Q: A lone tryptophan sits among the helices and loops of this site, on a metal-dependent hydrolase from Oscillospiraceae. The binder is a nanobody, numbered sequentially along its chain.

The target: MTAETDYKLIRSKRKSVSIEIKPDMTVIVRAPKYLPKREIDAFVNEKSEWIAKHIEKLKEAENTFSDIEPLSELQLRELTERAKPVFETKCRYYADIIGVEYNRITVRHQKTKWGSCSSKKNLNFNCLLLLAPPEVLDAVVVHELCHLKHMNHSKSFYDEVLKVYPDYKKWNGWLKRNGAQLLKRI

The starting design: QVQLQESGGGLVMTGGSLRLSCAVSGRSISNYDFAWFRQAPGKEREFVSGMYLGVRQLYSADSVKDRFTISRDKTKNTVYLQMNSLKPEDTAVYYCAAVDFLKYSDIDNEGDYDYWGQGTQVTVSS

The predicted pose of the binder on its target:
């Protein structure tokens, strides 16, 4: 028995039909402007088993994390305590490479920033970063330390960042895509 | 004090499916990151699939991507590995591993995991 697939149809200037399944399980079909609906429906029906399997994978992932809640006050305190020596070690390592000195490091939880660097050379980091892949922490540390040489986000700032950490864009990109989800833990 | 016990291994034909279970005792699975590793005869142990609870993300090695899925069931305090489209090269002893999710760790580095099961054998025949 073949299940009917509900989908949202978007017509545009294109040559082929594509199927996209969004994280919320919405099925988006993009098709050529003048392709008959019946032919689109036939293509979607032909792919119905693939669509159903994809939706089942999304449901399994959602169920796996369905019990995840914001961190308790105790967990946030523990995370902050564990994060401080990690950021201290990374800052010492990268400050030597960059050739800069900083005053102090503060670790706290916040909903607005992952890190900052003040004019007094004080560094601040979000403890939630400890929950991300280690490469993300490196990206944030290098970013903030490079502010000790370049106060704004100029070309020379990013040239310094990329010189020190060539994979910066990859891991900063990860943070842009996943940061909002991470912030839901507070 | 966390104890991990794998089960569900066995003999399966190429193209078949198998689901491994990792029963967790002593602590709730809600506070741990989990991963599956495997070791084939004469080879080093390698990462298969894992999860980061902090960022709610699943990771899999390229060799098993789209075929294997890690999951868990809090009510049974159990972690799973669903293995589909099995191949002879998937033959190995499979291990469940855990680490406190608040610990600074790398998902695919076996040295970062503090708790290990004893393993379950999976054999995929032609």
């Amino acid at each position: 028995m073949t299940a009917e697939t509900d989908y949202k149809l978007i017509r545009s200037k294109r040559k082929s039909v594509s199927i996209e399944i969004k994280p919320d399980m919405t099925v988006i079909v993009r098709a050529p402007k003048y392709l008959p609906k019946r032919e689109i429906d036939a293509f979607v029906n032909e792919k119905s088993e693939w669509i159903a399997k994809h939706i089942e994978k999304l449901k399994e992932a959602e169920n796996t994390f369905s019990d995840i809640e914001p961190l308790s006050e105790l967990q946030l305190r523990e995370l902050t305590e564990r994060a401080k020596p990690v950021f201290e070690t990374k800052c010492r390592y990268y400050a030597d490479i960059i050739g800069v000195e900083y005053n102090r490091i503060t670790v706290r939880h916040q909903k607005t920033k992952w890190g900052s660097c003040s004019s007094k050379k004080n560094l601040n980091f979000n403890c939630l970063l400890l929950l991300a892949p280690p490469e993300v922490l490196d990206a944030v540390v290098v970013h903030e330390l490079c502010h000790l040489k370049h106060m704004n986000h100029s070309k020379s700032f990013y040239d310094e960042v990329l010189k020190v950490y060539p994979d910066y864009k990859k891991w900063n990109g990860w943070l842009k895509r996943n940061g909002a989800q991470l912030l839901k833990r507070i | 004090q966390v104890q991990l016990q794998e089960s569900g291994g066995g003999l399966v034909m190429t193209g078949g499916s198998l689901r491994l279970s990792c029963a967790v005792s002593g602590r709730s699975i809600s506070n741990y990151d989990f991963a599956w590793f495997r070791q084939a005869p004469g080879k080093e142990r390698e990462f298969v699939s894992g999860m980061y609870l902090g960022v709610r993300q699943l990771y899999s090695a390229d060799s098993v991507k789209d075929r294997f899925t890690i999951s868990r069931d809090k009510t049974k305090n159990t972690v799973y590995l669903q293995m589909n489209s099995l191949k002879p090269e998937d033959t190995a002893v499979y291990y469940c591993a855990a680490v406190d999710f608040l610990k600074y760790s790398d998902i695919d580095n076996e040295g970062d995991y503090d708790y290990w099961g004893q393993g379950t054998q999976v054999t995929v025949s032609s």

How do they meet?

A: Every structure and binding change here comes from computer prediction, with nothing measured at the bench. The binder's CDR2 lies against target Phe65, Trp174 and Arg185, CDR3 covers a patch including Leu79, Leu130 and Pro134, and CDR1 and the framework reach Asp67. Each mutant carries swaps in the binder and is compared with the working design, the best so far.

Q: Does p.Gly54Asp, in CDR2, impair binding?

A: Yes, predicted binding is severely impaired. Gly54 hydrogen-bonds through its backbone to target Arg185. Aspartate might pair with that arginine, but the mutant cannot be placed reliably. A charged side chain may be awkward beside target Leu131 and Leu182.

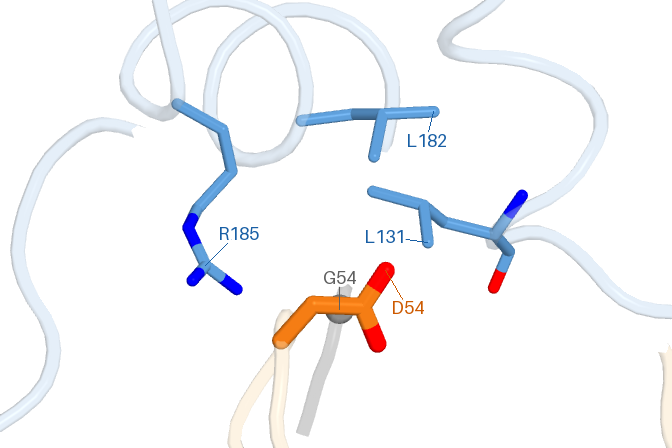
p.Gly54Asp laid onto the earlier pose near target Leu131, Leu182 and Arg185, with the old side chain gray, the new one orange and target residues blue. These views use one predicted model apiece and draw its polar contacts as dashes; the text goes by what most predictions agree on, which may be fewer bonds.

Q: Is p.Leu53Gln, next door, an upgrade?

A: No, a steep predicted downgrade. Leu53 rests against target Phe65 and Ile68, and its backbone bonds to Arg185. With glutamine, no trustworthy pose emerges, probably because a polar amide suits those greasy neighbours poorly.

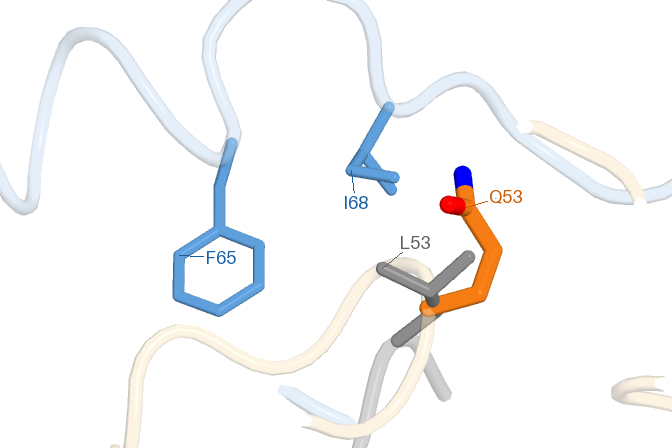
p.Leu53Gln laid onto the earlier pose beside target Phe65 and Ile68.

Q: Up, down or flat: binding after p.Asp100His with p.Tyr104Phe, in CDR3?

A: Far down, by prediction. Asp100 forms a salt bridge with target Arg82, though close to the like-charged Glu78. Tyr104 lies across target Val86, Lys90, Leu130, Pro134 and Leu137, hydrogen-bonding to Lys90. The swaps remove a charge and a hydroxyl, and the pose becomes uncertain. Either could be responsible.

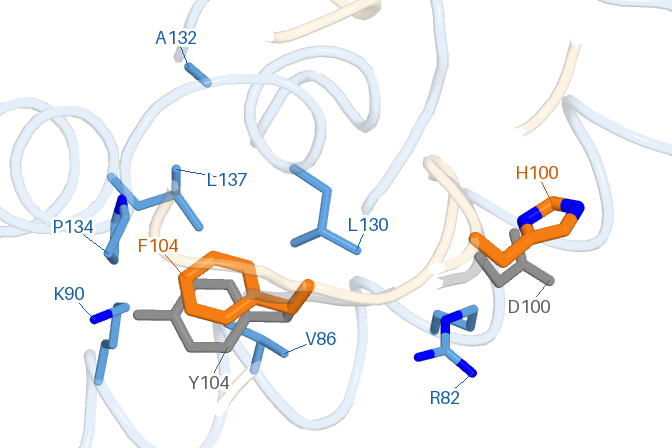
p.Asp100His and p.Tyr104Phe, with target Arg82, Lys90, Leu130 and Pro134.

Q: With p.Leu53Ser and p.Gly54Val in CDR2, does the binder hold on any differently?

A: Yes, it is predicted to lose much of its hold, with no dependable pose. Serine is too small to replace leucine against target Phe65 and Ile68, and branched valine may restrict the backbone near Arg185, but the effects cannot be separated.

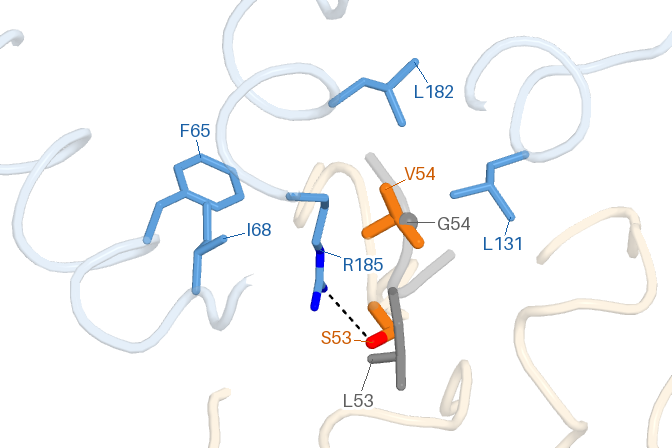
p.Leu53Ser and p.Gly54Val, with target Phe65, Ile68 and Arg185.

Q: Is p.Val55Ile in CDR2, with p.Leu102Arg in CDR3, a favourable change?

A: No, strongly unfavourable in the prediction. Val55 nestles against target Trp174 and Leu182, and Leu102 against Gln75, Glu78 and Leu79. The mutant has no convincing placement. Arginine near target Arg82 is the more drastic change, though the larger isoleucine could also contribute.

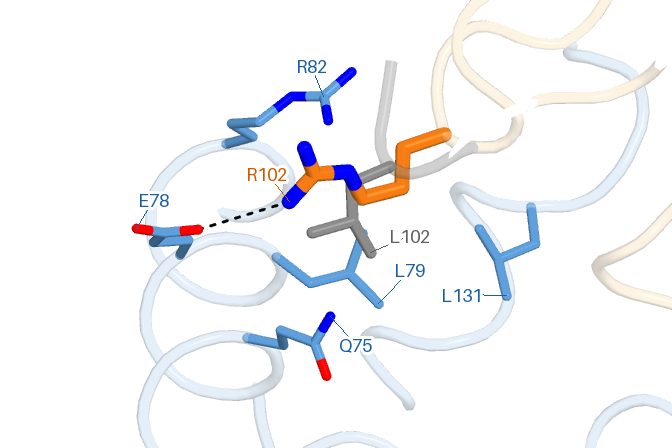
p.Leu102Arg, with target Gln75, Glu78, Leu79 and Arg82.

Q: Does p.Asn31Leu, in CDR1, impair binding?

A: Yes, heavily, as modelled. Asn31 hydrogen-bonds to target Gln75, which leucine's side chain cannot do, and the pose is no longer reliable. This spot seems to prefer a polar residue.

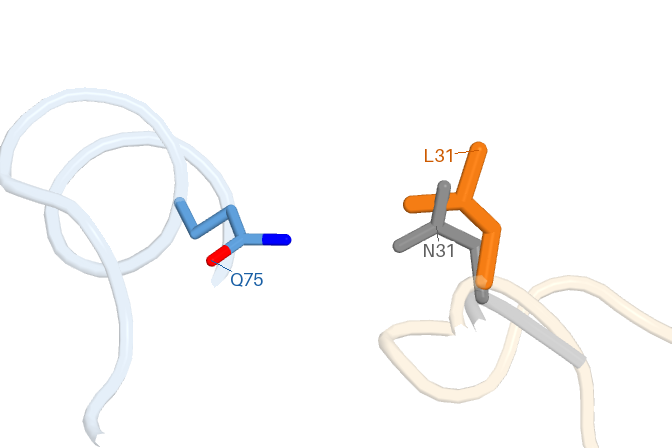
p.Asn31Leu beside target Gln75.

Q: Is p.Tyr52His with p.Gly54Asp, in CDR2, an upgrade?

A: No, a predicted downgrade. Tyr52 leans on target Pro133, whereas histidine only grazes Phe65. Asp54 now meets target Leu131 and forms a salt bridge with Arg185, so aspartate can fit here. But the binder loses hydrogen bonds from Ser30 to target Asp67 and from the Leu53 backbone to Arg185. The starting design stays.

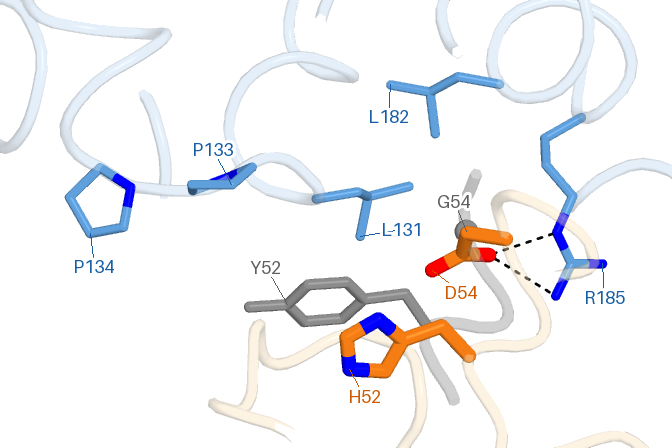
p.Tyr52His and p.Gly54Asp, with target Leu131, Pro133 and Arg185.

Q: Up, down or flat: p.Ser30Leu in CDR1 with p.Leu58Phe in CDR2?

A: Sharply down in the prediction, leaving no credible pose. Ser30 hydrogen-bonds to target Asp67, and Leu58 fits against Ala61 and Phe65. Losing the hydroxyl, crowding in a ring, or both could explain it.

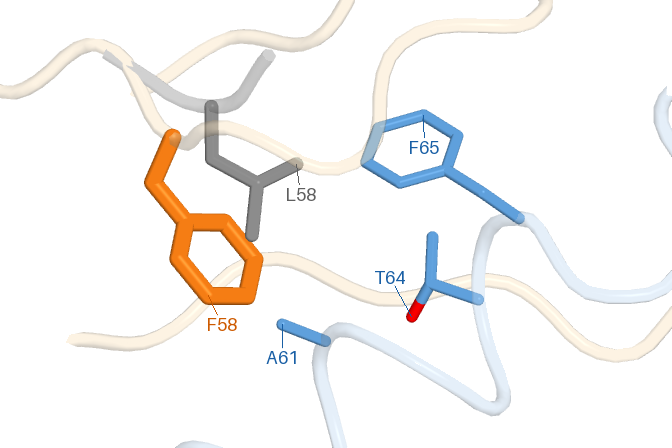
p.Leu58Phe laid onto the earlier pose near target Ala61, Thr64 and Phe65.

Q: With p.Ser105Tyr and p.Asp106Tyr in CDR3, does the binder hold on any differently?

A: Yes, it is predicted to hold on better, and this becomes the working design. Position 105 only brushes target Pro134, before and after. Asp106 touches Pro134 but sits near the negative Glu135; tyrosine keeps the contact without the repulsion. That plausibly helps, though neither swap is tested alone. The gain comes despite losing the Gly54 bond to target Arg185 and a salt bridge from binder Asp66 to target Lys57.

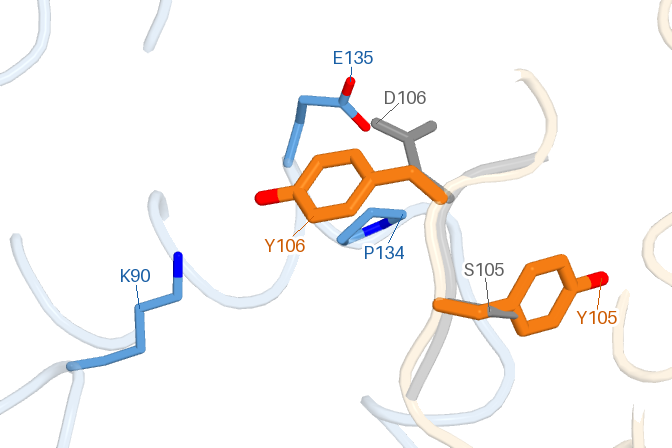
p.Ser105Tyr and p.Asp106Tyr, with target Lys90, Pro134 and Glu135.

Q: Is p.Gly54Ser, in CDR2, a favourable change?

A: Yes, favourable by prediction, and it is carried forward. Gly54 by now only skims the target. Serine settles against target Leu131 and Arg185 and hydrogen-bonds to the arginine, while binder Arg19 gains a salt bridge with target Glu60. Being small and neutral, serine may fit more easily than aspartate or valine, though those appear in an earlier background.

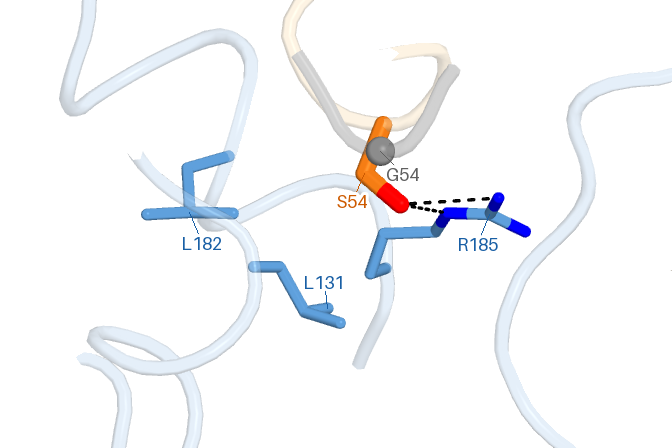
p.Gly54Ser, with target Leu131, Leu182 and Arg185.

Q: Does p.Tyr52Arg, in CDR2, impair binding?

A: Yes, predicted binding suffers greatly. Arginine leaves target Pro133 and only grazes Phe65. Some contacts appear elsewhere, but Ser30 loses its bond to target Asp67, Ser54 its bond to Arg185, and Arg19 its bridge to Glu60. The binder appears to shift when position 52 leaves the proline.

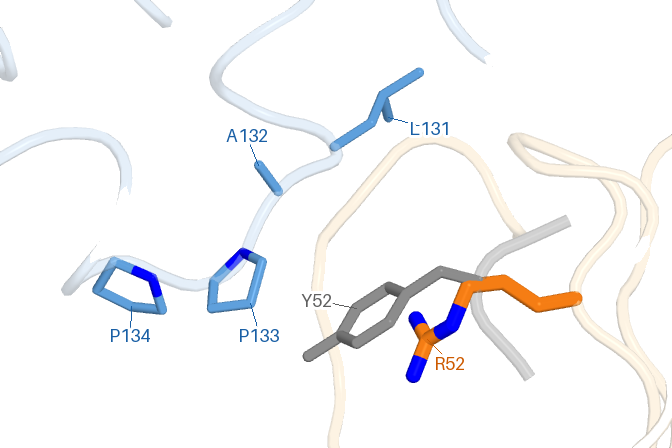
p.Tyr52Arg, with target Ala132, Pro133 and Pro134.

Q: Is p.Ser30Thr in CDR1, with p.Tyr52Gln in CDR2, an upgrade?

A: No, a large predicted downgrade. Thr30 keeps a hydroxyl but not the bond to target Asp67. Gln52 gives up target Pro133 for a faint touch on Phe65, and Ser54 no longer rests against Arg185. This resembles the previous mutant, though threonine may share the blame.

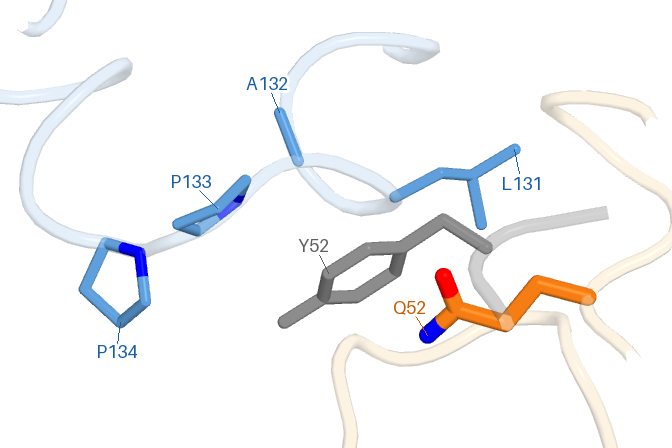
p.Tyr52Gln, with target Ala132, Pro133 and Pro134.

Q: Up, down or flat: p.Ser30Arg, in CDR1?

A: About flat, as computed, so Ser30 stays. Arginine trades the hydrogen bond to target Asp67 for glancing contact with Asp67 and Glu69, without a salt bridge. Binder Asn31 bonds to target Gln75, perhaps compensating. The serine's bond looks dispensable.

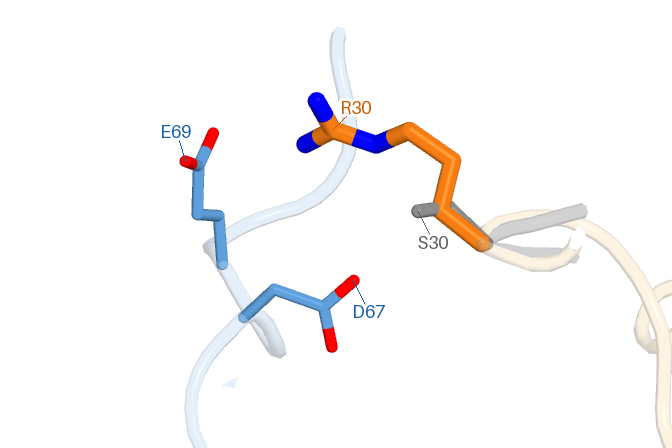
p.Ser30Arg beside target Asp67 and Glu69.

Q: With p.Leu102Tyr in CDR3, does the binder hold on any differently?

A: Yes, its predicted hold is much weaker. Leu102 sits against target Gln75, Glu78, Leu79 and Arg82, and tyrosine keeps these except Gln75. That modest difference hardly explains the drop, though a flat ring may fit this helix less well.

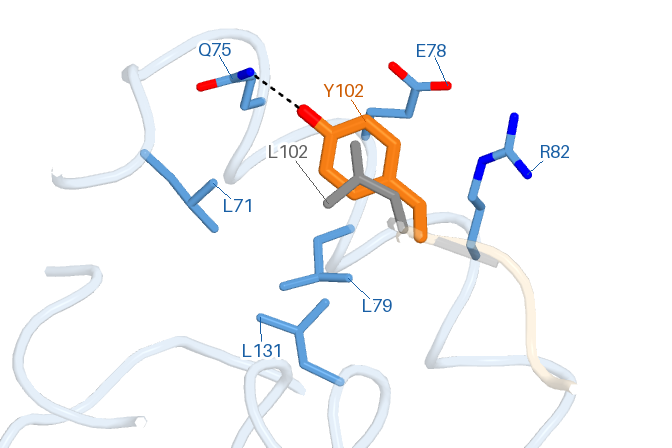
p.Leu102Tyr, with target Gln75, Glu78, Leu79 and Arg82.

Q: Is p.Lys103Arg with p.Tyr106Arg, in CDR3, a favourable change?

A: It is roughly neutral in the prediction, and is not kept. Arg106 retains the contact with target Pro134 and adds a salt bridge to Glu135, but approaches the positive Lys90. Lys103 has little contact, whereas Arg103 sits near target Arg82, which loses its bridge to binder Asp100. Attraction and repulsion may cancel.

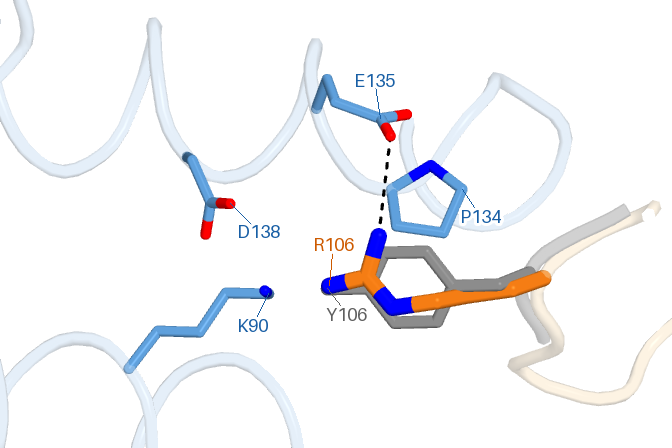
p.Tyr106Arg, with target Lys90, Pro134 and Glu135.

Q: Does p.Ser30Arg in CDR1, with p.Leu102Thr in CDR3, impair binding?

A: Yes, modelled binding falls steeply and the pose becomes unreliable. Since p.Ser30Arg alone changes little, threonine is the likely cause. It is shorter and more polar than leucine, and probably cannot fill the space against target Gln75, Glu78, Leu79 and Arg82.

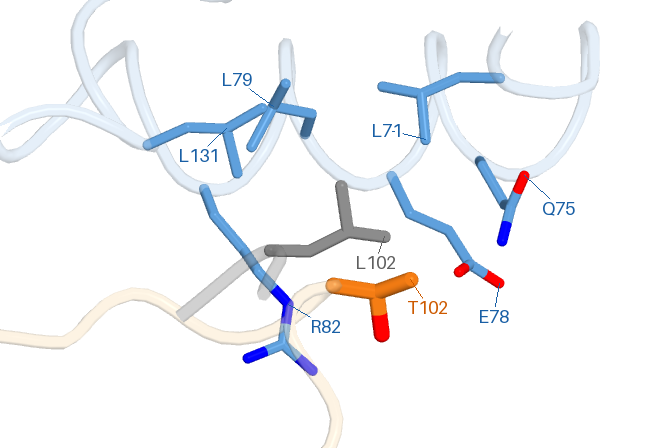
p.Leu102Thr, with target Gln75, Glu78, Leu79 and Arg82.

Q: Is p.Tyr52Ile in CDR2, with p.Tyr104Arg in CDR3, an upgrade?

A: No, a major predicted downgrade. Ile52 leaves target Pro133 and scarcely reaches Phe65. Arg104 abandons the tyrosine's broad, mostly hydrophobic patch and only skims target Leu130 and Leu131. Ser54 also loses target Arg185. Either swap could account for the decline.

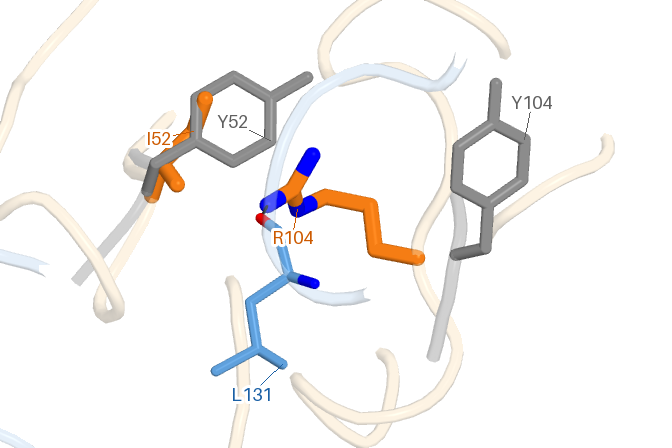
p.Tyr52Ile and p.Tyr104Arg near target Leu131, with the old binder laid onto the new pose.

Q: Up, down or flat: p.Tyr52Arg in CDR2 with p.Asp100Ser in CDR3?

A: Up, by prediction, and both swaps are kept. Arg52 now lies against target Ala132 and Pro133. Ser100 makes no lasting contact, shedding both the salt bridge with target Arg82 and the repulsion from Glu78. Ser54 packs less against target Arg185 but keeps its hydrogen bond.

Since p.Tyr52Arg alone fares much worse in the same background, its effect depends on position 100. Perhaps removing the aspartate lets the loops settle differently. Without p.Asp100Ser alone, it is unclear whether the arginine helps or is merely tolerated.

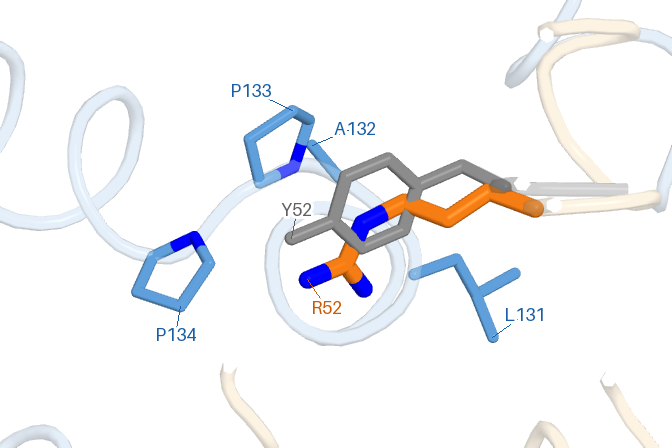
p.Tyr52Arg, with target Leu131, Ala132 and Pro133.

Q: Which design is best overall?

A: That last mutant, carrying p.Tyr52Arg, p.Gly54Ser, p.Asp100Ser, p.Ser105Tyr and p.Asp106Tyr. It is predicted to bind far better than the start, with a confidently modelled interface.

Its sequence: QVQLQESGGGLVMTGGSLRLSCAVSGRSISNYDFAWFRQAPGKEREFVSGMRLSVRQLYSADSVKDRFTISRDKTKNTVYLQMNSLKPEDTAVYYCAAVSFLKYYYIDNEGDYDYWGQGTQVTVSS

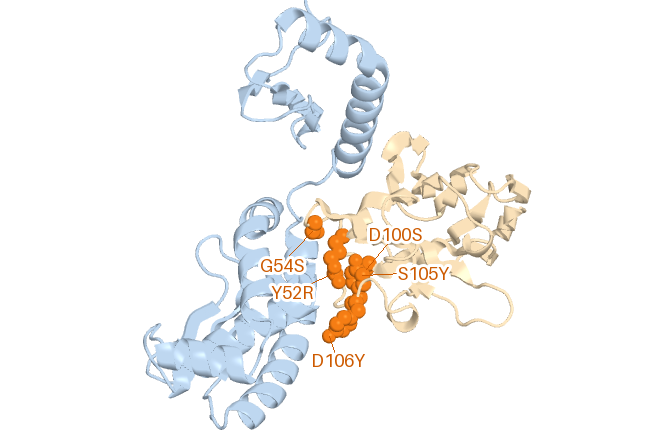
The whole final complex, target pale blue and binder pale orange, with side chains that differ from the start as orange spheres.

Q: What does this target want from a binder?

A: The predictions favour hydrophobic contact edged with hydrogen bonds. In CDR2, that means leucines at 53 and 58 against target Phe65, Val55 against Trp174 and Leu182, and a small, neutral serine at 54 for Arg185. Position 52 does best when it reaches target Pro133, as tyrosine or as arginine accompanied by Ser100.

In CDR3, they favour Leu102 against the target helix bearing Leu79, Tyr104 across the patch around Leu130 and Lys90, and tyrosines at 105 and 106, with no negative charge beside target Glu135. Binder Arg56, Gln57, Arg72, Lys74 and Phe101 also carry the interface, but are never varied.

The predictions argue against a polar residue at 53, leucine at 31, and ringed, shorter or charged replacements at 102. They also discourage changing Tyr104, though that evidence comes only from paired swaps. A salt bridge is no guarantee of a predicted gain here, so each charge needs weighing against its neighbours.